Side-chain changes in a nanobody designed against ribonuclease P protein

The target was the ribonuclease P protein component from Bacteriovoracales: MSANDFNYLKSKSHFLKNRWLKVYFKVSQKESVNSIVNKSRVGISASKKVGKANIRNICKRTIRESFRLHDVRNCGQDILVIVSPFLFKSFQTKDEGREQLQQAINSIFNQIALKSKNQ

The starting binder, a nanobody numbered sequentially along its chain, was: QVQLQESGGGLVQAGGSLRLSCTYSGQGYVFLAAGWFRQAPGKERETVATITYSGKTIQYADAVKGRFTISRDNAKDTVYLEMNSLKPEDTAVYYCASSDIIPLGKGVDNWGQGTQVTVSS

Computed backbone of the complex, before any changes:
Amino acid sequence: MSANDFNYLKSKSHFLKNRWLKVYFKVSQKESVNSIVNKSRVGISASKKVGKANIRNICKRTIRESFRLHDVRNCGQDILVIVSPFLFKSFQTKDEGREQLQQAINSIFNQIALKSKNQ
Amino acid sequence: QVQLQESGGGLVQAGGSLRLSCTYSGQGYVFLAAGWFRQAPGKERETVATITYSGKTIQYADAVKGRFTISRDNAKDTVYLEMNSLKPEDTAVYYCASSDIIPLGKGVDNWGQGTQVTVSS
């Protein structure tokens, strides 16, 4: 997802959130996505405040894996996931943080998928 | 700001049924877990039922298994507790709760104001 796509999503999108994530999403406006497959795209913003590079990579891998396995990938949505800088500071171990992240993103992906079916 | 609003409490005779609803409001907020708790006079607040956002993980207190059903409708931002075969021992204030941490027992982030359920013999 490009820097222009990132700014586009933040300025004109629906959002969902919990303590760990803020997620912007909007129906993809690219014609090829709408005309071929209702494919979604996901971008991930994990700033240096989230943690060191290994922590940021855990976030990206966890979110990408959840996206790959979730029906939301077929909902025609452009999705931007912003990770809270407090996520890994709130737990004793990296594994705990990763598990909470997985639950948090799956809950939001479920709601995005539900909202897209009702449109 | 997230607010939880319970409804559906009241007075019912033993053997009767009630359905409690908990609707949450807050711009775009998605909880990881929700549940119902209750507190009878002179007793500590206790867990009645919990449910994850997906609905796939549900837990009940032993005292209510087979009689109560928790469910959620994520399109309506609502959690339900269907209470059947009510007993006088079920008399309590019932509270809706939500959390962004799983399991729910590790901490409740939001409580409702409570709704009274009274079961007469």
């Amino acid at each position: 997802m490009s820097a222009n796509d990132f700014n586009y999503l933040k300025s004109k999108s629906h959002f969902l959130k919990n303590r760990w994530l803020k997620v912007y999403f909007k129906v993809s406006q690219k014609e090829s996505v709408n005309s071929i497959v209702n494919k979604s795209r996901v971008g991930i913003s994990a700033s240096k405040k989230v943690g060191k590079a290994n922590i940021r990579n855990i976030c990206k891998r966890t979110i990408r894996e959840s996206f790959r396995l979730h029906d939301v990938r077929n909902c025609g949505q452009d999705i931007l996931v912003i990770v809270s800088p407090f996520l890994f500071k709130s737990f004793q171990t990296k594994d705990e943080g990763r598990e909470q992240l997985q639950q948090a993103i799956n809950s939001i992906f479920n709601q995005i998928a539900l909202k897209s079916k009702n449109q | 700001q997230v607010q939880l609003q319970e409804s559906g409490g009241g007075l019912v005779q033993a053997g009767g049924s009630l359905r409690l609803s908990c609707t949450y409001s807050g711009q775009g907020y998605v909880f990881l877990a929700a549940g119902w708790f209750r507190q009878a006079p002179g007793k500590e607040r206790e867990t009645v039922a919990t449910i994850t956002y997906s609905g796939k993980t549900i837990q009940y207190a032993d005292a209510v298994k087979g009689r109560f059903t928790i469910s959620r409708d994520n399109a309506k931002d609502t959690v339900y507790l269907e209470m059947n075969s009510l007993k006088p021992e079920d008399t309590a204030v019932y509270y809706c709760a939500s959390s962004d941490i799983i399991p729910l027992g590790k901490g409740v982030d939001n409580w409702g104001q409570g709704t009274q359920v009274t079961v007469s013999s």

All structures were computer models, and all effects on binding were predicted from them rather than measured.

In trial 1, G28N with I102L left the binder an equally good one by prediction. In CDR1, Asn28 kept the glycine's backbone hydrogen bond to target Lys17 and added packing against target Phe15 and Leu16. In CDR3, Leu102 reproduced the isoleucine's backbone hydrogen bond to target Gln100 and its packing on target Gln103. The starting design remained the template, the best design so far and the basis for the next trial.

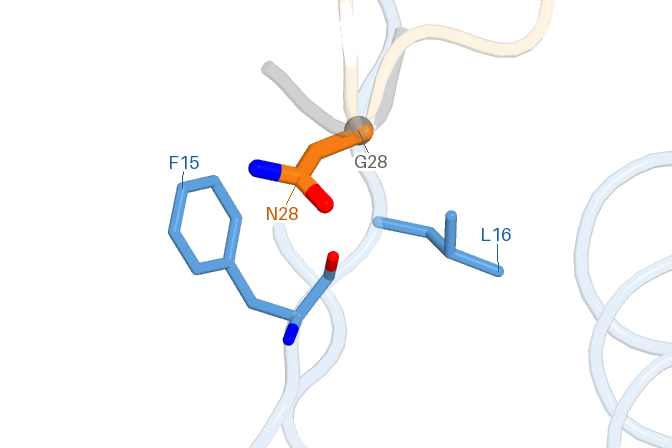
G28N beside target Phe15 and Leu16, with the old side chain in gray, the new one in orange and target residues in blue. The close-ups each come from a single predicted structure, whose polar contacts are dashed; the description keeps to bonds found in a majority of the models.

Trial 2 combined V30K and D109E, and the predicted consequence was greatly weakened binding. Binder Val30 had nestled among target Leu16, Ser107, Ile108 and Gln111, while binder Asp109 formed a salt bridge with target Arg19. The variant could not be placed reliably. A charged lysine plausibly suited the partly hydrophobic valine site poorly, although the longer acid may also have contributed. Neither change was kept.

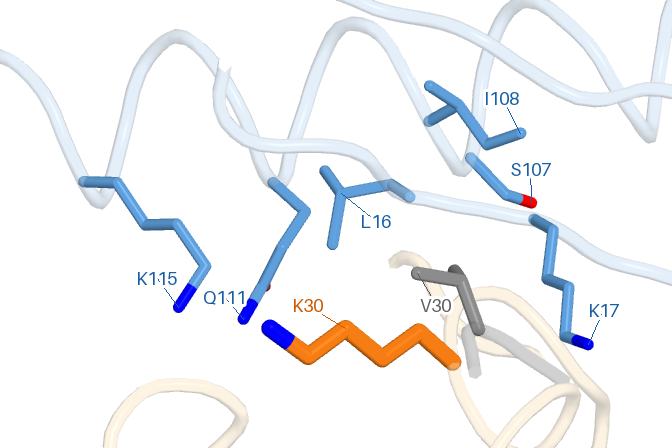
V30K, superimposed on the template's pose, among target Leu16, Lys17, Ser107, Ile108, Gln111 and Lys115.

Trial 3 introduced L32M, and the complex was predicted to hold together about as tightly as the template's. Leu32 in CDR1 had rested against target Asn18, Gln103 and Ala104. Methionine retained the helix residues Gln103 and Ala104 and exchanged Asn18 for target Gln100, suggesting that a flexible hydrophobic side chain of similar size served equally well. The template stood.

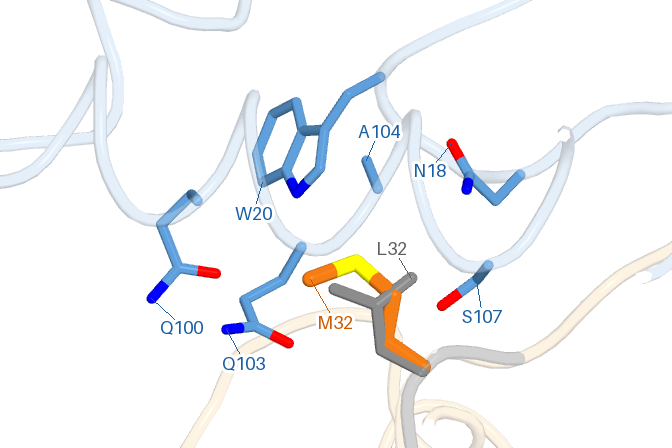
L32M with target Asn18, Trp20, Gln100, Gln103, Ala104 and Ser107.

In trial 4, the G28L and I102S variant was expected to bind far less avidly than the template. No dependable pose emerged. Leucine added bulk where the binder's backbone bonded to target Lys17, and serine removed the hydrophobic side chain that had lain against target Gln103. Either could have been responsible, and both were discarded.

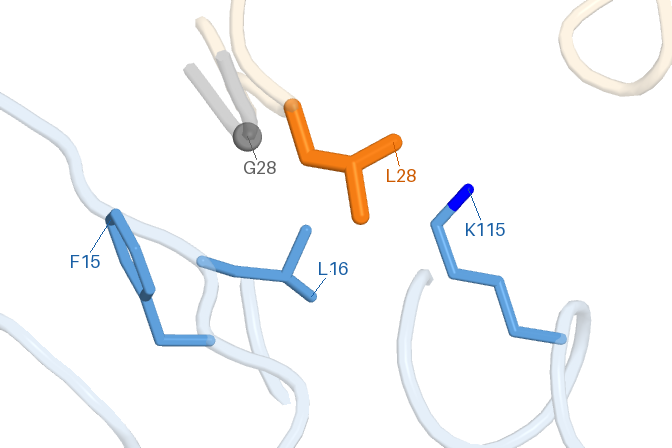
G28L near target Phe15, Leu16 and Lys115.

For F31G with D109I, in trial 5, the predicted outcome was a large loss against the template. Binder Phe31 had no persistent target contact, but glycine might have loosened CDR1. Isoleucine at binder position 109 could not sustain the salt bridge to target Arg19. The modelled placement was too uncertain to explain the loss, and the pair was dropped.

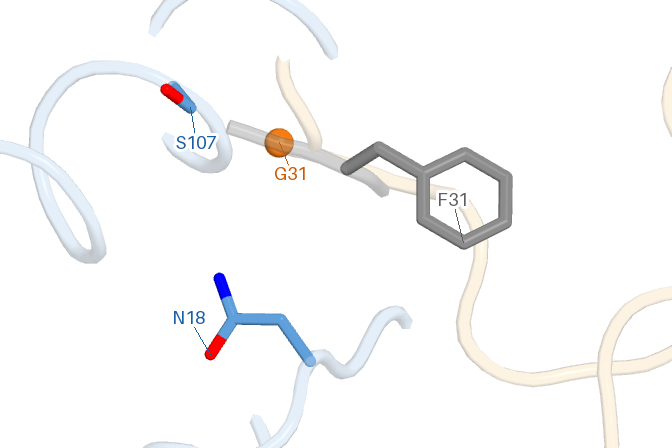
F31G, superimposed on the template's pose, near target Asn18 and Ser107.

In trial 6, the Q27I and V30T variant fell far short of the template in predicted binding. Binder Gln27 had leaned on target Phe15. Threonine resembles Val30 in shape but would bring a hydroxyl toward target Leu16 and Ile108, a possible penalty. No reliable complex was obtained, the two effects could not be separated, and neither change was retained.

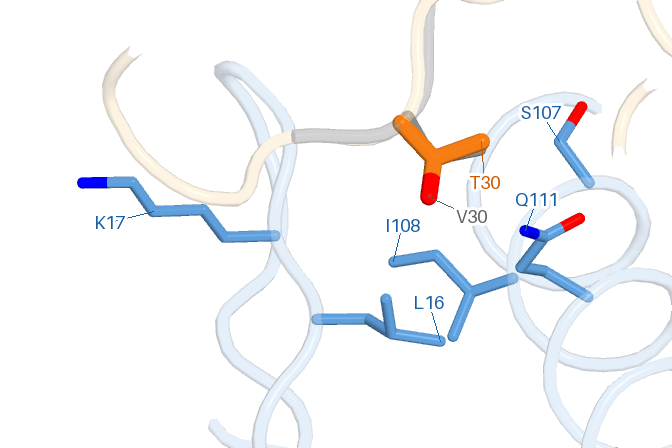
V30T, superimposed on the template's pose, among target Leu16, Lys17, Ser107, Ile108 and Gln111.

In trial 7, G28S with I102D left the binder much weaker by prediction. Its position on the target was unresolved. As in trial 4, the glycine bonded to target Lys17 was replaced and a polar residue took over the packing site by target Gln103. Binder position 102 may therefore have needed hydrophobic bulk, though no trial isolated this. The template was unchanged.

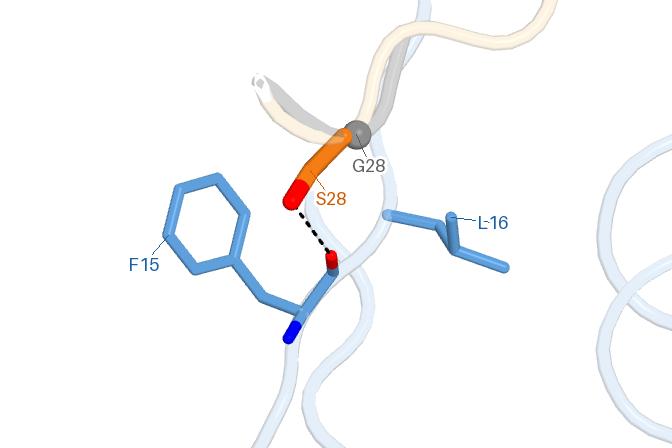
G28S beside target Phe15 and Leu16.

Trial 8 tested G28I alone, and the computed consequence was weakened binding. Ile28 kept the backbone bond to target Lys17 and touched target Phe15, but target Gln111 lost both its packing with binder Tyr53 and its hydrogen bond to the backbone of framework Asn74. Since asparagine had been tolerated, branching close to the backbone, rather than any side chain at all, may have shifted the binder. Gly28 was retained.

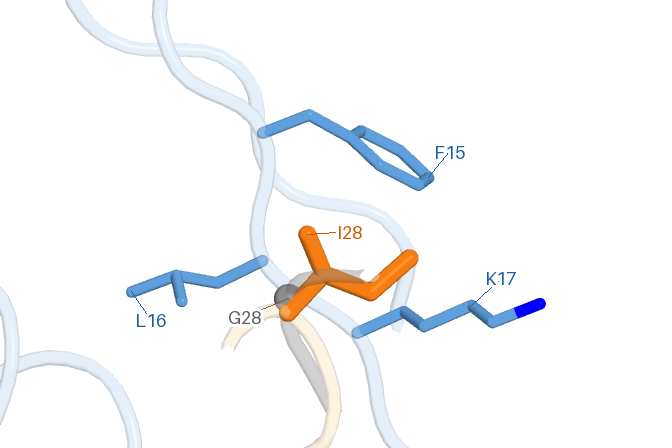
G28I with target Phe15, Leu16 and Lys17.

Trial 9 paired G28N with L32Y, and the complex was predicted to be far less tight than the template's. No trustworthy pose was found. Because Asn28 had been accommodated in trial 1, suspicion fell on Tyr32, whose rigid ring may not have fitted where leucine lay against target Asn18, Gln103 and Ala104. Both changes were set aside.

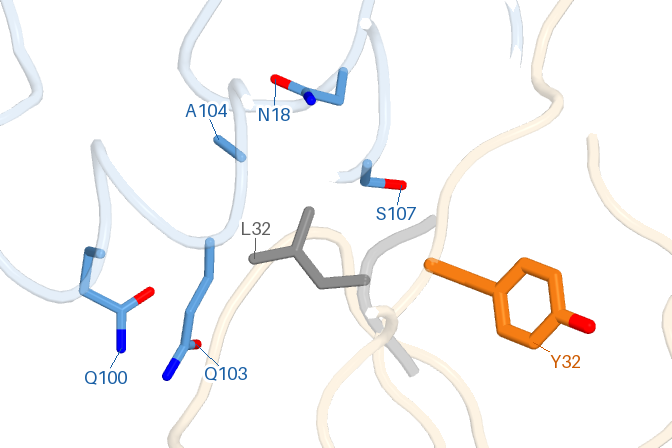
L32Y with target Asn18, Gln100, Gln103, Ala104 and Ser107.

In trial 10, the L32S and I102L variant was predicted to bind less avidly than the template. Leu102 again preserved the contacts with target Gln100 and Gln103. Ser32, however, only grazed target Asn18, Ala104 and Ser107, giving up the leucine's close packing. Serine was probably too small and polar for this site, and the variant was not adopted.

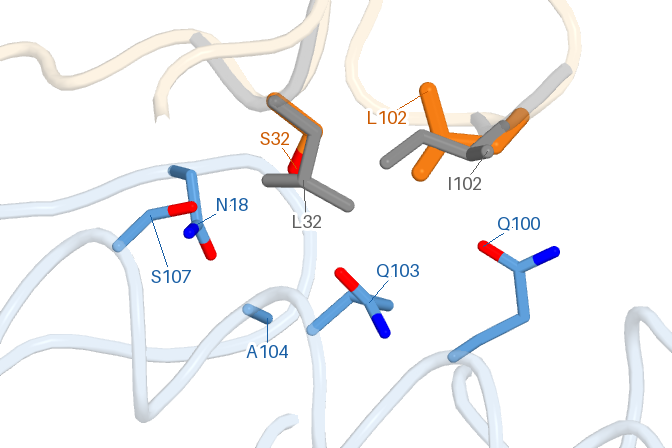
L32S and I102L with target Asn18, Gln100, Gln103, Ala104 and Ser107.

For Y29V with V30R, in trial 11, the computed outcome was a large loss relative to the template. Binder Tyr29 had lain along target Lys17 and Asn18 and hydrogen-bonded to the backbone of target Arg19. Valine lacked its reach and hydroxyl, while arginine put a long, charged group in the Val30 site. No credible pose was available to apportion the loss, and the template remained.

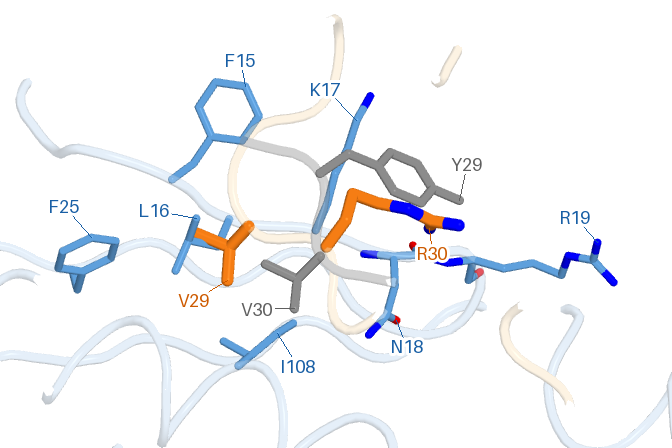
V30R and Y29V, superimposed on the template's pose, with target Phe15, Leu16, Lys17, Asn18, Arg19, Phe25 and Ile108.

In trial 12, the I101F variant outperformed the template in predicted binding. Ile101 in CDR3 had packed only against target Arg19, whereas phenylalanine also reached target Trp20 and Phe91. Contact with these aromatic loop residues apparently outweighed the loss of binder Tyr53 packing and the Asn74 backbone bond at target Gln111, and of binder Asp100 packing at target Asn18. This variant became the template.

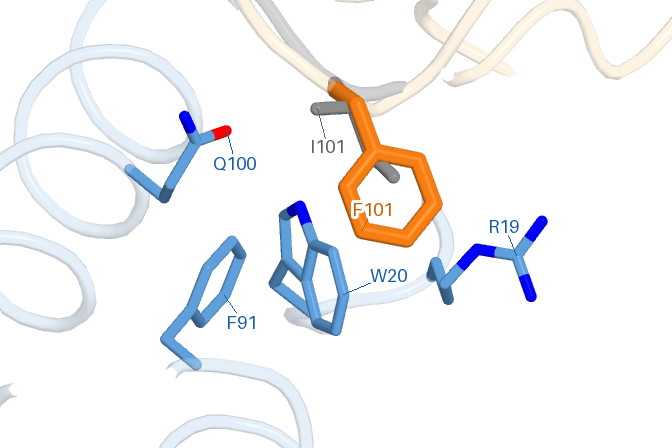
I101F with target Arg19, Trp20, Phe91 and Gln100.

In trial 13, F31P with G105A left the binder stronger by prediction. Pro31, like the phenylalanine, only brushed target Ser107, and neither residue at binder position 105 made lasting contact. Elsewhere, the contacts lost in trial 12 returned, while binder Tyr29 lost its packing on target Lys17 and its bond to target Arg19. Both changes restrict backbone freedom and might have steadied CDR1 and CDR3, but direct contacts did not explain the gain. Both were carried forward.

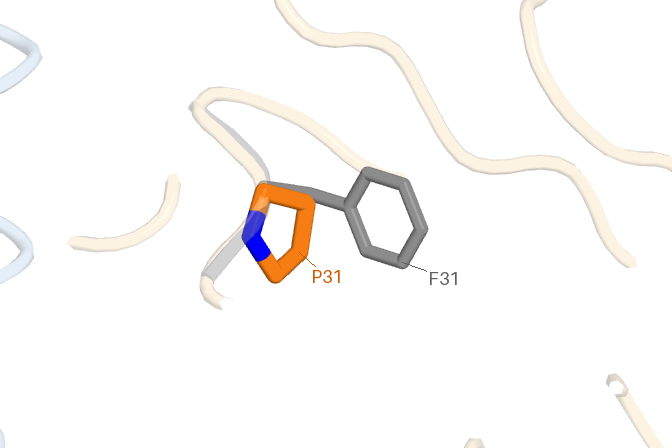
F31P, with no target residue close enough to be drawn.

Trial 14 combined Y29H and Y53W, and the predicted consequence was strengthened binding. Tyr29 had by then only skimmed target Lys17, whereas His29 packed against target Asn18. In CDR2, Trp53 kept the tyrosine's contact with target Ser107 but relinquished target Asn110 and Gln111. Binder Asn74 also lost its bond to Gln111, while the Pro31 backbone gained one to Ser107. CDR1 may have seated better, though neither change could be credited alone. Both entered the template.

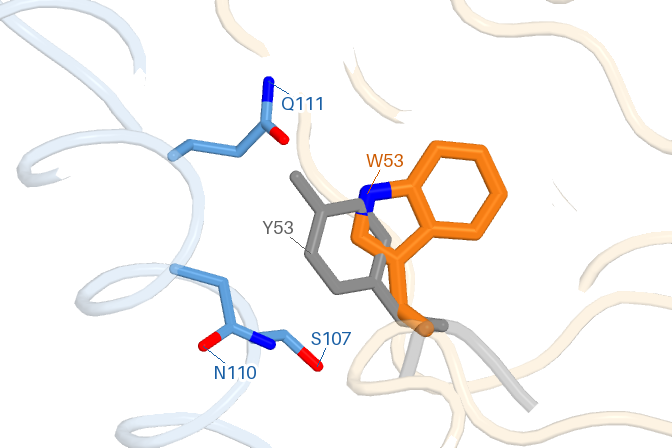
Y53W beside target Ser107, Asn110 and Gln111.

Trial 15 introduced D100S and F101Y, and the complex was predicted to be far less tight than the template's. Binder Asp100 had packed against target Asn18 and Arg19 and hydrogen-bonded with Arg19 and target Trp20. Serine removed a negative charge beside the arginine, and tyrosine added a hydroxyl near the target's aromatic residues. The pose was uncertain, either change could have been costly, and both were rejected.

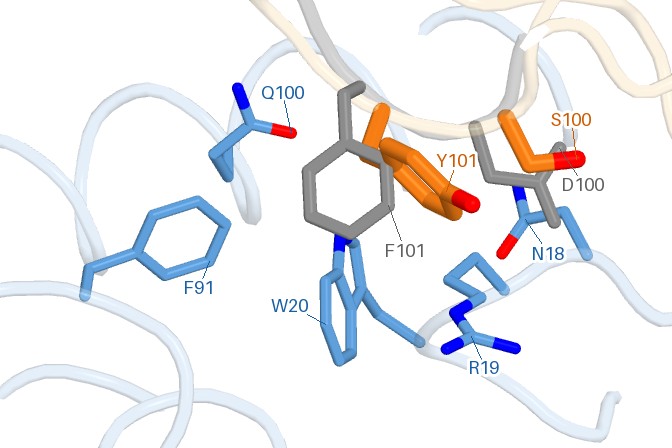
D100S and F101Y with target Asn18, Arg19, Trp20, Phe91 and Gln100.

In trial 16, the P31N variant was expected to bind much less avidly than the template. It could not be positioned with confidence. Pro31 had contributed a backbone hydrogen bond to target Ser107, which asparagine could in principle also make, so the loss pointed to an effect on loop shape. Proline was kept.

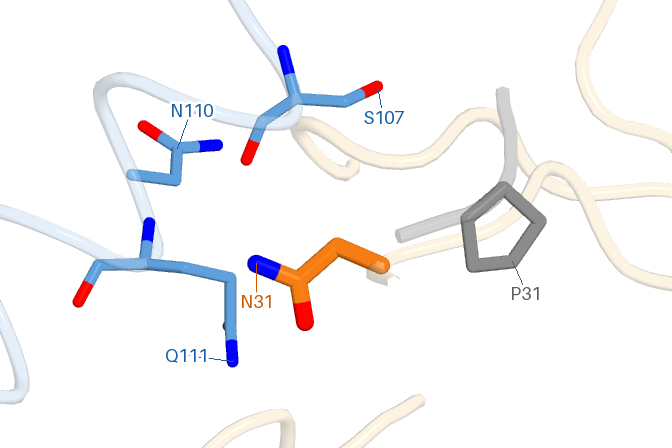
P31N, superimposed on the template's pose, near target Ser107, Asn110 and Gln111.

For D109Q, in trial 17, the predicted outcome was a large loss against the template. No reliable pose was obtained. Neutral glutamine could not maintain the salt bridge to target Arg19, and the earlier glutamate and isoleucine variants had also fared badly, albeit with accompanying changes. Charge, and perhaps length, seemed to matter, and Asp109 stayed.

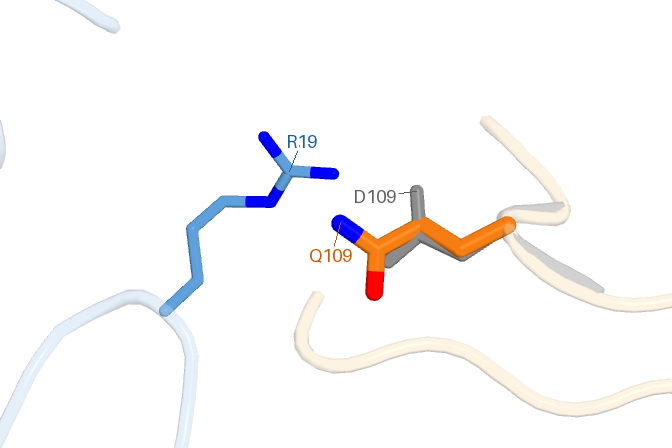
D109Q, superimposed on the template's pose, beside target Arg19.

In trial 18, the S54T and F101S variant paralleled the template in predicted binding. In CDR2, Ser54 had scarcely reached target Asn110, whereas Thr54 packed on target Asn106. Ser101 traded the phenylalanine's packing on target Arg19, Trp20 and Phe91 for a hydrogen bond to Arg19, and binder Pro31 lost its bond to target Ser107. The new contacts may have offset these losses, so the ring was not indispensable. The template was retained.

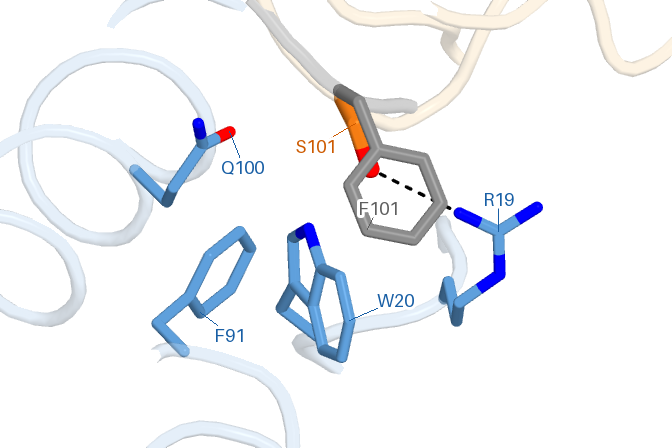
F101S with target Arg19, Trp20, Phe91 and Gln100.

The best design overall was that of trial 14, carrying Y29H, F31P, Y53W, I101F and G105A. Its interface was modelled with confidence, and it was predicted to bind far better than the starting design.

Its sequence was: QVQLQESGGGLVQAGGSLRLSCTYSGQGHVPLAAGWFRQAPGKERETVATITWSGKTIQYADAVKGRFTISRDNAKDTVYLEMNSLKPEDTAVYYCASSDFIPLAKGVDNWGQGTQVTVSS

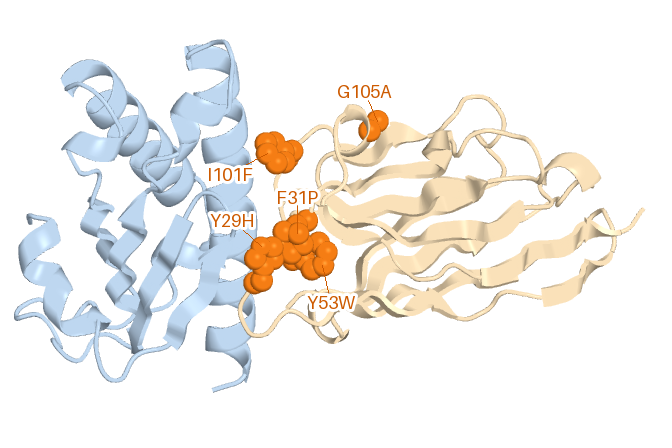
The final complex, with the target in pale blue, the binder in pale orange and the side chains that differ from the start as orange spheres.

The predictions favored a binder whose CDR1 backbone, at Gly28 and Val30, paired with the target strand at Lys17. They favored valine at binder position 30 against target Leu16 and Ile108, and leucine or methionine at position 32 against the target helix. In CDR3, they favored aspartates at 100 and 109 around target Arg19, with the clearest evidence for 109, and isoleucine or leucine at 102. Phenylalanine at 101 improved on isoleucine, although serine matched it when accompanied by Thr54. Pro31 was supported on its own, whereas His29, Trp53 and Ala105 were supported only in combinations.

The predictions argued against isoleucine at binder position 28, asparagine at 31 and neutralizing Asp109. Less directly, because these changes came in pairs, they disfavored polar or charged residues at 30 and 102, serine or tyrosine at 32, and the loss of Asp100.